The starting design is an 87-residue minibinder that lays its second helix across a helix-turn-helix transcriptional regulator from Nevskiales, with some support from its first helix.

Target sequence (possibly one domain of the protein): MRRPAKKLRELLGVNVRRLRQEKRLTQEELCARAGMGQSYLSQLESGAKSVSIDVLDKLARALGVTPDQLLRK

Starting binder: SSVKEEALALFFKMKAELDKEAKEKMKGLGEKGKEIYELQQAFYIEAYVKVLRALKDGKSKKEIFNLIKKEFREIAKIIDEAIAEAQ

Predicted structure:
């Protein structure tokens, strides 16, 4: 039951890092676009942070993707 | 209002209702409550993305509203089961 939350955190972290790197953005640059702290983004990319829908939307807009692309395997 | 605006209004209305119900039920569970909260947020995110995909795929308003209602019914059941297991 509780595996979906951990699996989701890990999948989101991998995809955010990948998409950020594809766009040639540093964590600092993505943080500025998304309106979040660099420590928070670092933890998010490592799979250590759960996110809200609001954060998901901010990341998608900052990366120029749709929210479903953040959850693709 | 577009179909998307109406769908998201329903989605967030149902989310607010479930958030309120679950918060009351999770009082006093401590760290177990935090784990259930994370699970709840994960299911909200999955449901949100399903709804956005249905909108992108051009599903009818009726289909999208039924999807939203079904997703929240399932989330509520899962969260209730998790709360019961934590007690």
């Amino acid at each position: 039951m509780r595996r979906p939350a951990k699996k989701l955190r890990e999948l989101l972290g991998v995809n955010v890092r990948r998409l950020r790197q594809e766009k040639r953005l540093t964590q600092e640059e993505l943080c500025a676009r998304a309106g979040m702290g660099q420590s928070y983004l670092s933890q998010l990319e490592s799979g250590a942070k759960s996110v809200s829908i609001d954060v998901l939307d901010k990341l998608a807009r900052a990366l120029g993707v749709t929210p479903d692309q953040l959850l693709r395997k | 209002s577009s179909v998307k605006e109406e769908a998201l209004a329903l989605f967030f209305k149902m989310k607010a209702e479930l958030d309120k119900e679950a918060k009351e039920k999770m009082k006093g569970l401590g760290e177990k409550g935090k784990e259930i909260y994370e699970l709840q947020q994960a299911f909200y995110i999955e449901a949100y993305v399903k709804v956005l995909r249905a909108l992108k795929d051009g599903k009818s308003k009726k289909e999208i509203f039924n999807l939203i209602k079904k997703e929240f019914r399932e989330i509520a059941k899962i969260i209730d089961e998790a709360i019961a297991e934590a007690q």

Every structure here, and every gain, loss or tie, is a computed estimate rather than a measurement.

The binder's Phe11, Phe12 and Lys15 gather around target Ile53. On helix 2, Ala42, Ile45, Tyr48, Val49 and Leu52 cover a mostly hydrophobic surface that includes target Ala5, Leu8, Ile53, Leu56, Pro67 and Leu71. Binder Glu35, Glu38 and Arg53 form salt bridges with target Arg2, Arg9 and Asp68, respectively.

Each step makes replacements in the binder and is compared with the baseline, the best design so far.

## Step 1: Positions 12, 49 and 76

Q: Phe12 touches target Ile53, Val49 meets target Pro67, Asp68 and Leu71, and Ala76 has no regular partner. Is the p.Phe12Lys, p.Val49Ile, p.Ala76Ser variant a stronger predicted binder?

A: No, equivalent, so the baseline stays. Ile49 keeps valine's partners, while Lys12 and Ser76 make no lasting contact. The ring at 12 may be dispensable.

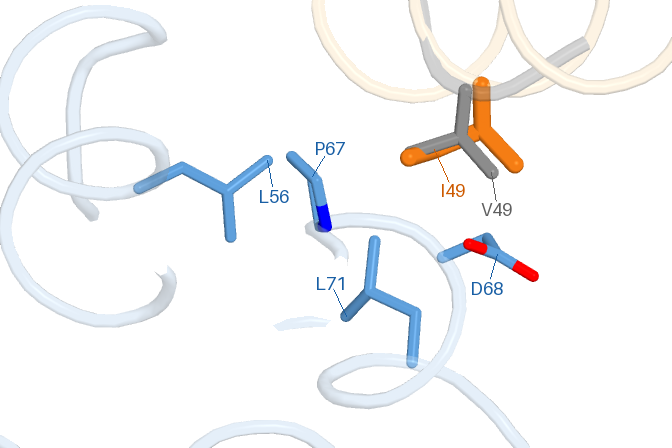
p.Val49Ile beside target Leu56, Pro67, Asp68 and Leu71, with the old side chain gray, the new one orange and target residues blue. Throughout, dashed lines are the polar contacts of just the one model drawn; only those that persist from model to model count as bonds in the text.

## Step 2: Position 53

Q: Binder Arg53 pairs with target Asp68 but also lies near target Arg72. Does p.Arg53Leu help, hurt or leave predicted binding unchanged?

A: It helps, and joins the baseline. Leu53 rests against Asp68, although binder Val49 loses target Pro67. Relieving the repulsion from Arg72 while keeping some packing plausibly outweighs the lost salt bridge.

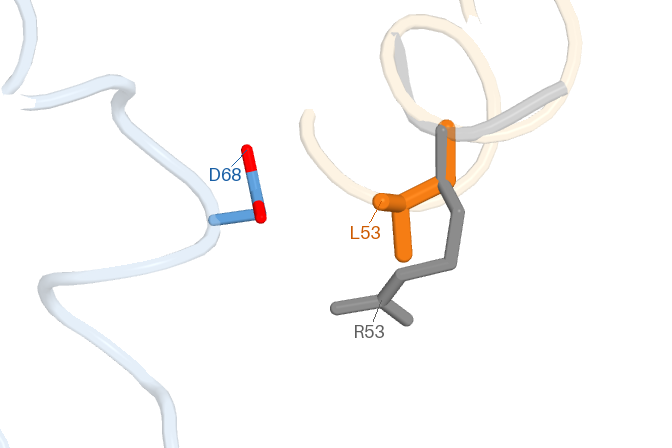
p.Arg53Leu beside target Asp68.

## Step 3: Positions 53 and 71

Q: Binder Leu53 leans on target Asp68, while binder Glu71 is off the interface. Is the target predicted to be bound less tightly after p.Leu53Phe and p.Glu71Leu?

A: Yes, far less tightly. Neither new residue holds a contact, and binder Tyr48 loses target Pro67. The rigid ring may fit poorly, though the two effects cannot be separated.

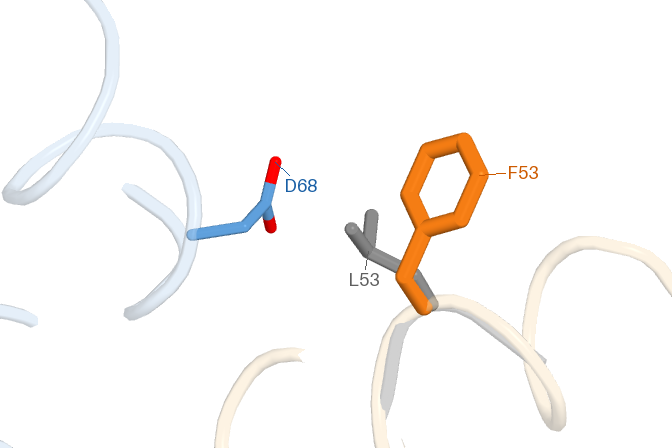
p.Leu53Phe beside target Asp68.

## Step 4: Positions 43 and 46

Q: Neither Phe43 nor Glu46 consistently reaches the target. Suppose p.Phe43Ala and p.Glu46Trp were present. Would the predicted binder be poorer?

A: No, better, and both carry forward. Ala43 stays out of contact, but Trp46 reaches target Leu8, Leu11 and Leu71. Covering these leucines with a broad ring is a likely explanation, though neither replacement is tested alone.

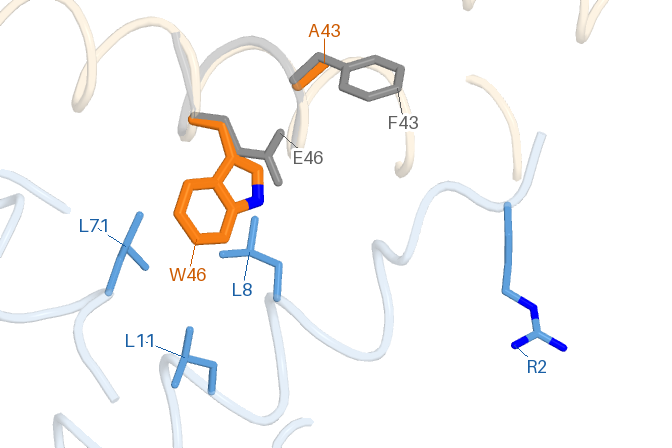
p.Glu46Trp and p.Phe43Ala with target Arg2, Leu8, Leu11 and Leu71.

## Step 5: Positions 20, 45 and 46

Q: Lys20 is off the interface, Ile45 touches target Leu8, Ile53 and Leu56, and Trp46 covers the three leucines. Are p.Lys20Ala, p.Ile45Val and p.Trp46Glu together neutral for predicted binding?

A: No, detrimental. Ala20 makes no contact, Val45 trades Leu8 for target Val51 and Ser52, and Glu46 retains only Leu8. Binder Glu38 also loses its bridge to target Arg9. Thinner packing and a charge beside the leucines may both contribute.

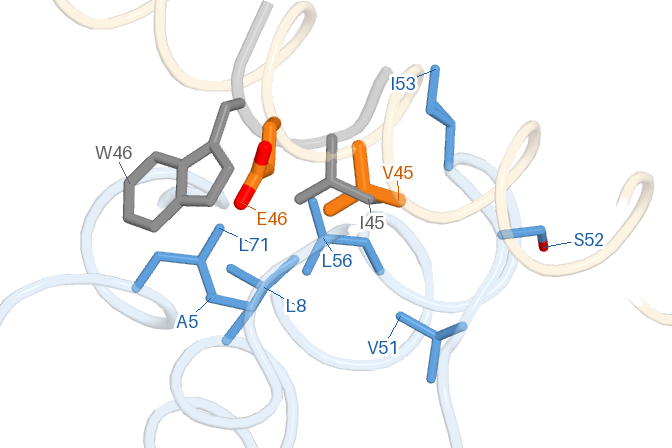
p.Ile45Val and p.Trp46Glu near target Leu8, Val51, Ile53, Leu56 and Leu71.

## Step 6: Positions 45 and 53

Q: Ile45 sits among target Leu8, Ile53 and Leu56, and binder Leu53 meets target Asp68. Could you tell me whether p.Ile45Phe with p.Leu53Ala improves predicted affinity?

A: No, it drops sharply, and the binder cannot be placed reliably. Phenylalanine may overcrowd the centre while alanine gives up edge packing.

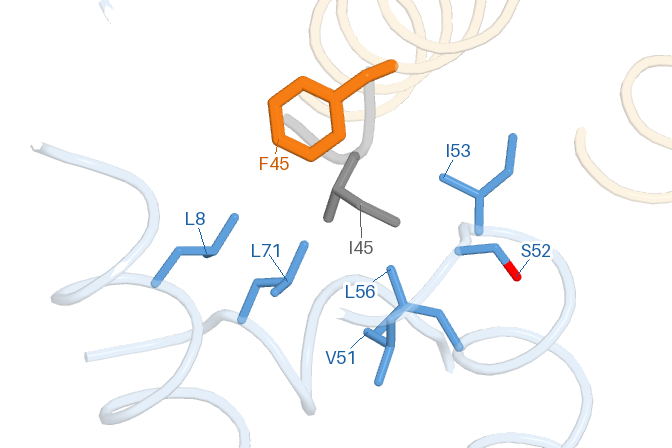
p.Ile45Phe among target Leu8, Val51, Ile53, Leu56 and Leu71.

## Step 7: Position 42

Q: Ala42 lies against target Ala5 and Leu8. Is the p.Ala42Met variant a stronger predicted binder than the baseline?

A: No, weaker. Met42 keeps both partners and adds target Pro4, so the contacts alone don't explain the loss. Room may be short with binder Ile45 and Trp46 nearby.

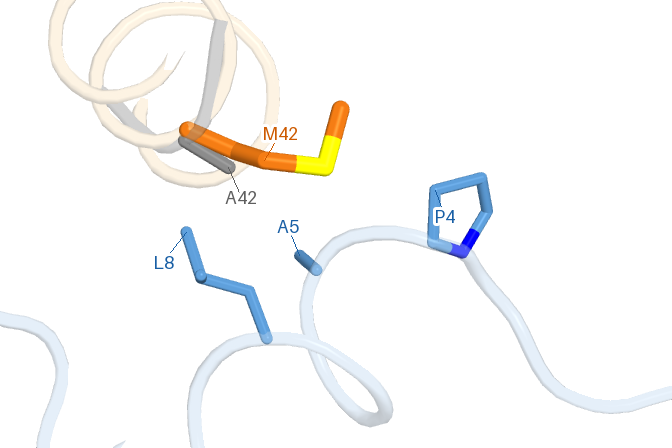
p.Ala42Met beside target Pro4, Ala5 and Leu8.

## Step 8: Positions 42, 49 and 52

Q: Ala42 faces target Ala5 and Leu8, Val49 touches target Pro67, Asp68 and Leu71, and Leu52 shares Pro67. Do p.Ala42Leu, p.Val49Tyr and p.Leu52Phe together help, hurt or make no difference?

A: They hurt predicted binding badly, and no trustworthy arrangement emerges. Three larger side chains on one helix face may prevent it from seating.

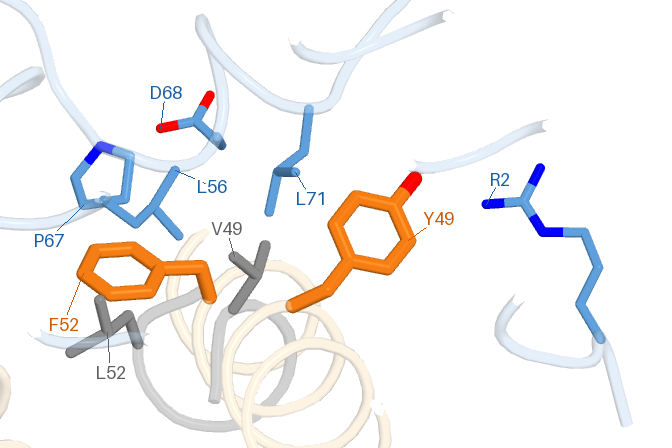
p.Val49Tyr and p.Leu52Phe near target Leu56, Pro67, Asp68 and Leu71.

## Step 9: Positions 45, 53 and 56

Q: Ile45 contacts target Leu8, Ile53 and Leu56, binder Leu53 contacts target Asp68, and Lys56 grazes target Thr66 and Asp68. Is looser binding predicted after p.Ile45Leu, p.Leu53Ala and p.Lys56Glu?

A: Yes, much looser. Leu45 keeps isoleucine's partners and adds target Val51, but Ala53 and Glu56 lose touch. Removing packing and placing a negative charge near Asp68 could explain the drop.

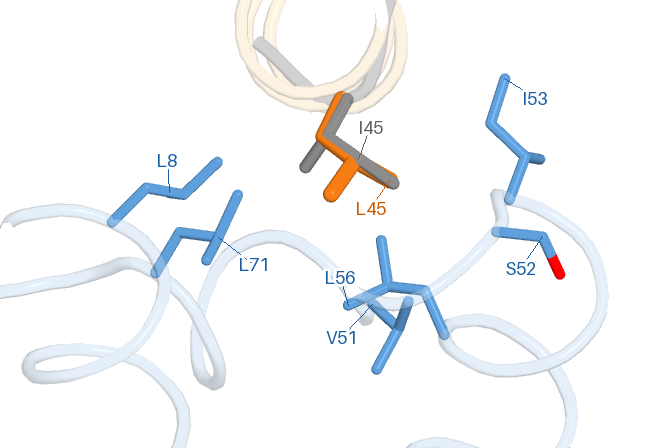
p.Ile45Leu among target Leu8, Val51, Ile53 and Leu56.

## Step 10: Position 41

Q: Gln41 just brushes target Val51. Suppose p.Gln41Met were present. Would the predicted binder be poorer?

A: No, about as good, and the baseline stays. Met41 finds no stable partner, so its hydrophobic side chain probably has little to bury.

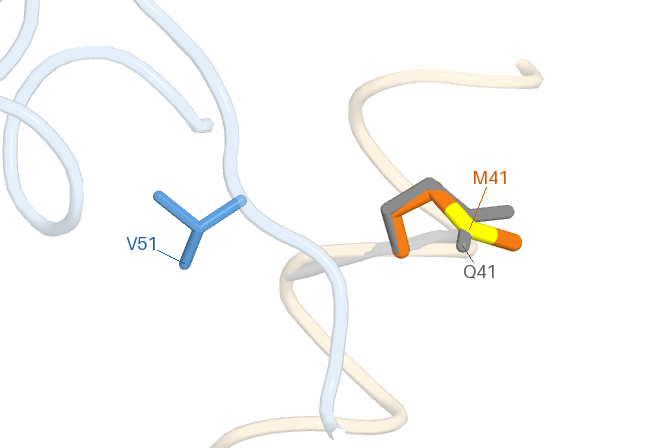
p.Gln41Met near target Val51.

## Step 11: Positions 39 and 42

Q: Leu39 skims target Arg3 and Ala5, and Ala42 touches target Ala5 and Leu8. Is p.Leu39Gln with p.Ala42Leu neutral for predicted binding?

A: No, strongly detrimental. Gln39 and binder Ile78 reach target Met1, and Leu42 adds target Ser50. These gains don't explain the result, though crowding at 42 would fit step 7.

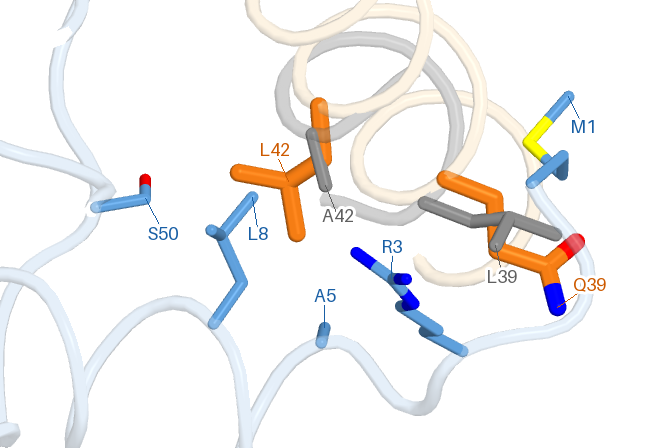
p.Ala42Leu and p.Leu39Gln with target Met1, Arg3, Ala5, Leu8 and Ser50.

## Step 12: Position 12

Q: Phe12 rests on target Ile53. Could you tell me whether p.Phe12Trp improves predicted affinity?

A: No, it holds steady, and the baseline stays. Trp12 keeps that contact, binder Lys15 loses it, and binder Ile45 trades target Leu56 for Val51. As in step 1, position 12 seems tolerant.

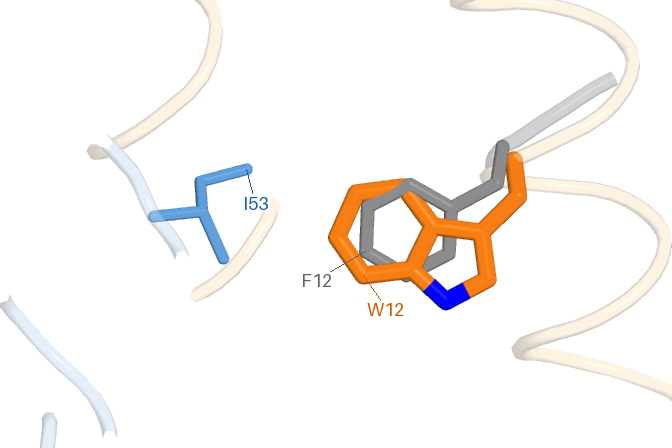
p.Phe12Trp against target Ile53.

## Step 13: Positions 15, 56 and 78

Q: Lys15 touches target Ile53, Lys56 grazes target Thr66 and Asp68, and Ile78 has no regular partner. Is the p.Lys15Pro, p.Lys56Arg, p.Ile78Phe variant a stronger predicted binder?

A: No, far weaker, with no dependable placement. Proline lacks the backbone NH that helices use for hydrogen bonding, so disruption of helix 1 is one plausible cause.

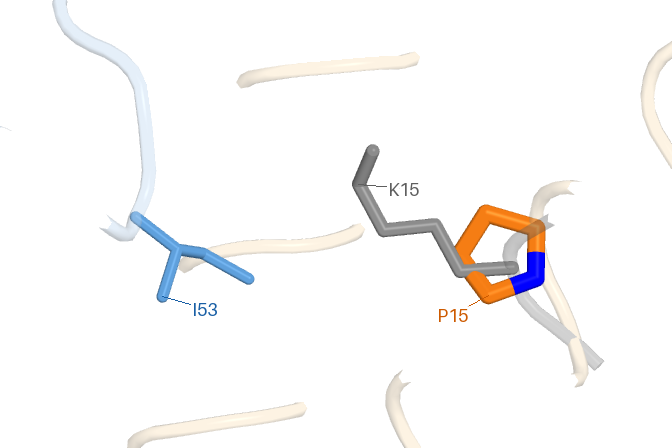
p.Lys15Pro near target Ile53, with the variant overlaid on the earlier design's pose.

## Step 14: Positions 42, 45 and 46

Q: Ala42, Ile45 and Trp46 all touch target Leu8. They also meet target Ala5, target Ile53 and Leu56, and target Leu11 and Leu71, respectively. Do p.Ala42Met, p.Ile45Val and p.Trp46Ser together help, hurt or make no difference?

A: They help predicted binding, and all three enter the baseline. Met42 spans target Leu8, Arg9 and Ser50, Val45 meets target Val51, Ile53 and Leu56, and Ser46 only brushes Leu8. Binder Leu39 and Ile78 gain target Met1, and Tyr44 gains target Ile53, though Glu38 loses its salt bridge.

Methionine alone fared worse in step 7. Smaller neighbours may now let it settle differently and cover Leu8.

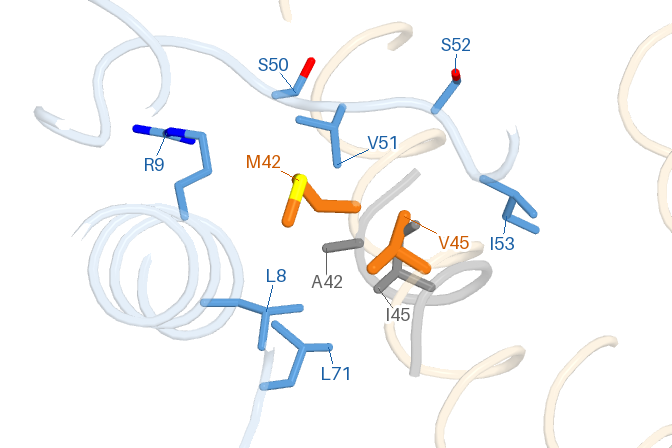
p.Ile45Val and p.Ala42Met near target Leu8, Arg9, Ser50, Val51 and Ile53.

## Step 15: Positions 38, 53 and 78

Q: Binder Glu38, Leu53 and Ile78 touch target Ser50, Asp68 and Met1, respectively. Is looser binding predicted after p.Glu38Asp, p.Leu53Ile and p.Ile78Val?

A: No, about equally tight, so the baseline stays. Asp38 hydrogen-bonds to Ser50, and the new isoleucine keeps Asp68. Val78 and binder Leu39 lose Met1, and binder Glu85 loses a bridge to target Arg2. Gains and losses may cancel.

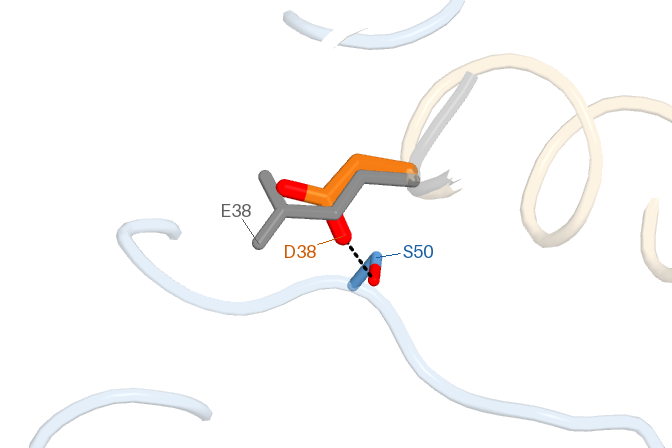
p.Glu38Asp beside target Ser50.

## Step 16: Positions 42, 45 and 53

Q: Met42 covers target Leu8, Arg9 and Ser50, Val45 covers target Val51, Ile53 and Leu56, and binder Leu53 meets target Asp68. With p.Met42Asn, p.Val45Lys and p.Leu53Tyr, would the predicted binder be poorer?

A: Yes, much poorer, and its position becomes uncertain. Burying an amide and a charge against hydrophobic residues is probably costly, and the ring at 53 may contribute.

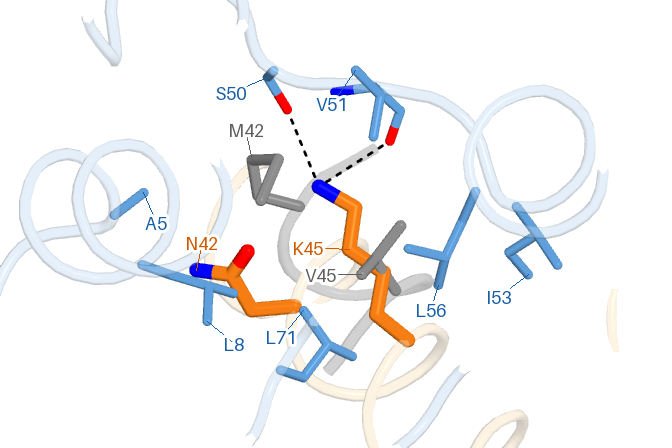
p.Val45Lys and p.Met42Asn near target Leu8, Ser50, Val51, Ile53 and Leu56.

## Step 17: Position 49

Q: Val49 touches target Asp68 and Leu71. Is p.Val49Leu neutral for predicted binding?

A: No, detrimental. Leu49 keeps Leu71 and trades Asp68 for target Leu56 and Pro67, while binder Val45 loses Leu56. Isoleucine was tolerated in step 1, so branching close to the backbone may matter more than size.

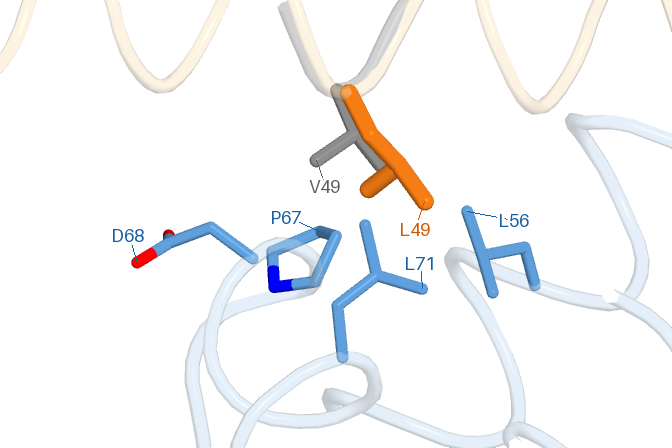
p.Val49Leu among target Leu56, Pro67, Asp68 and Leu71.

## Step 18: Position 44

Q: Tyr44 lies against target Ile53. Could you tell me whether p.Tyr44Glu improves predicted affinity?

A: No, it is steady, and the baseline stays. Glu44 hardly reaches Ile53, but binder Gln41 gains a hydrogen bond to target Ser50 and contact with target Val51, perhaps compensating.

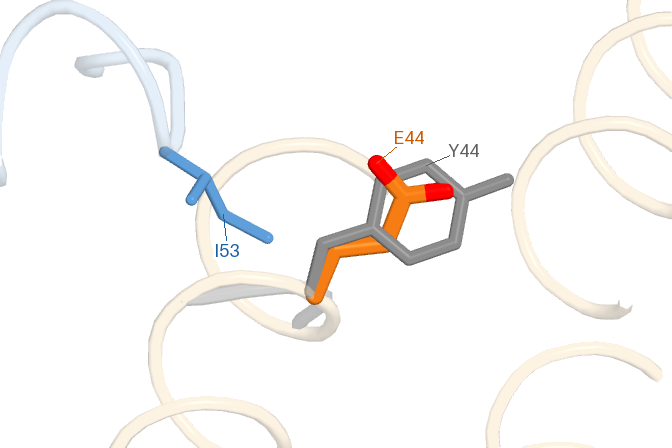
p.Tyr44Glu near target Ile53.

## Step 19: Position 48

Q: Tyr48 contacts target Ile53, Leu56, Asp57 and Pro67, and hydrogen-bonds to Asp57. Is the p.Tyr48Ser variant a stronger predicted binder?

A: No, far weaker. Ser48 keeps only Ile53, and the binder shifts. Its Lys15 and Tyr44 lose Ile53, while its Lys4 pairs with Asp57 but approaches the like-charged target Arg61. Tyrosine appears to be an anchor, supplying both broad packing and a far-reaching hydroxyl.

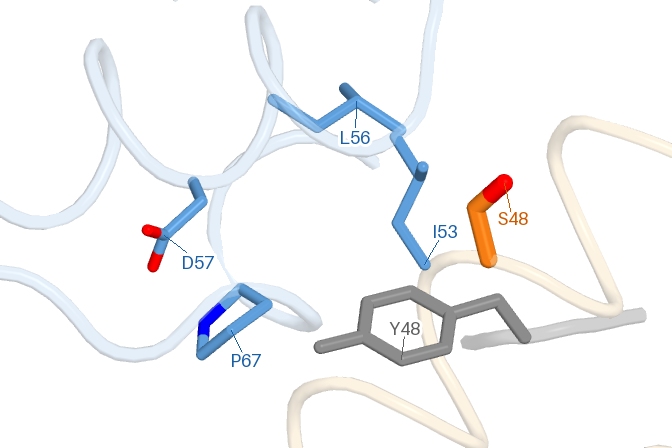
p.Tyr48Ser with target Ile53, Leu56, Asp57 and Pro67.

## What this target wants

The best design comes from step 14. It carries p.Ala42Met, p.Phe43Ala, p.Ile45Val, p.Glu46Ser and p.Arg53Leu, and is predicted to bind far better than the start, with a confidently modelled interface.

Final binder: SSVKEEALALFFKMKAELDKEAKEKMKGLGEKGKEIYELQQMAYVSAYVKVLLALKDGKSKKEIFNLIKKEFREIAKIIDEAIAEAQ

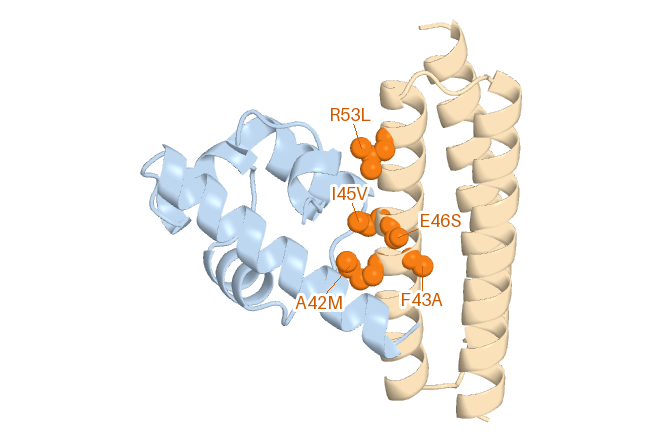
The final complex, with the target pale blue, the binder pale orange and side chains that differ from the start as orange spheres.

The predictions favor an interface carried by binder helix 2. Keep Tyr48 for its packing and its hydrogen bond to target Asp57. Use compact, branched hydrophobic residues, valine or isoleucine, at 45 and 49. Choose 42, 45 and 46 as a set to cover target Leu8: Met, Val and Ser fare best, ahead of Ala, Ile and Trp.

Near target Asp68, the predictions favor leucine, or perhaps isoleucine, at binder position 53, and the final design keeps a salt bridge from its Lys56. Binder positions 12, 41 and 44 look more forgiving.

Avoid shrinking Tyr48 to serine, putting leucine at 49, or enlarging 42 without making room. On the less certain evidence of combined replacements, also avoid rings at 45, 49 or 53, alanine at 53, charge in the hydrophobic centre and proline within helix 1.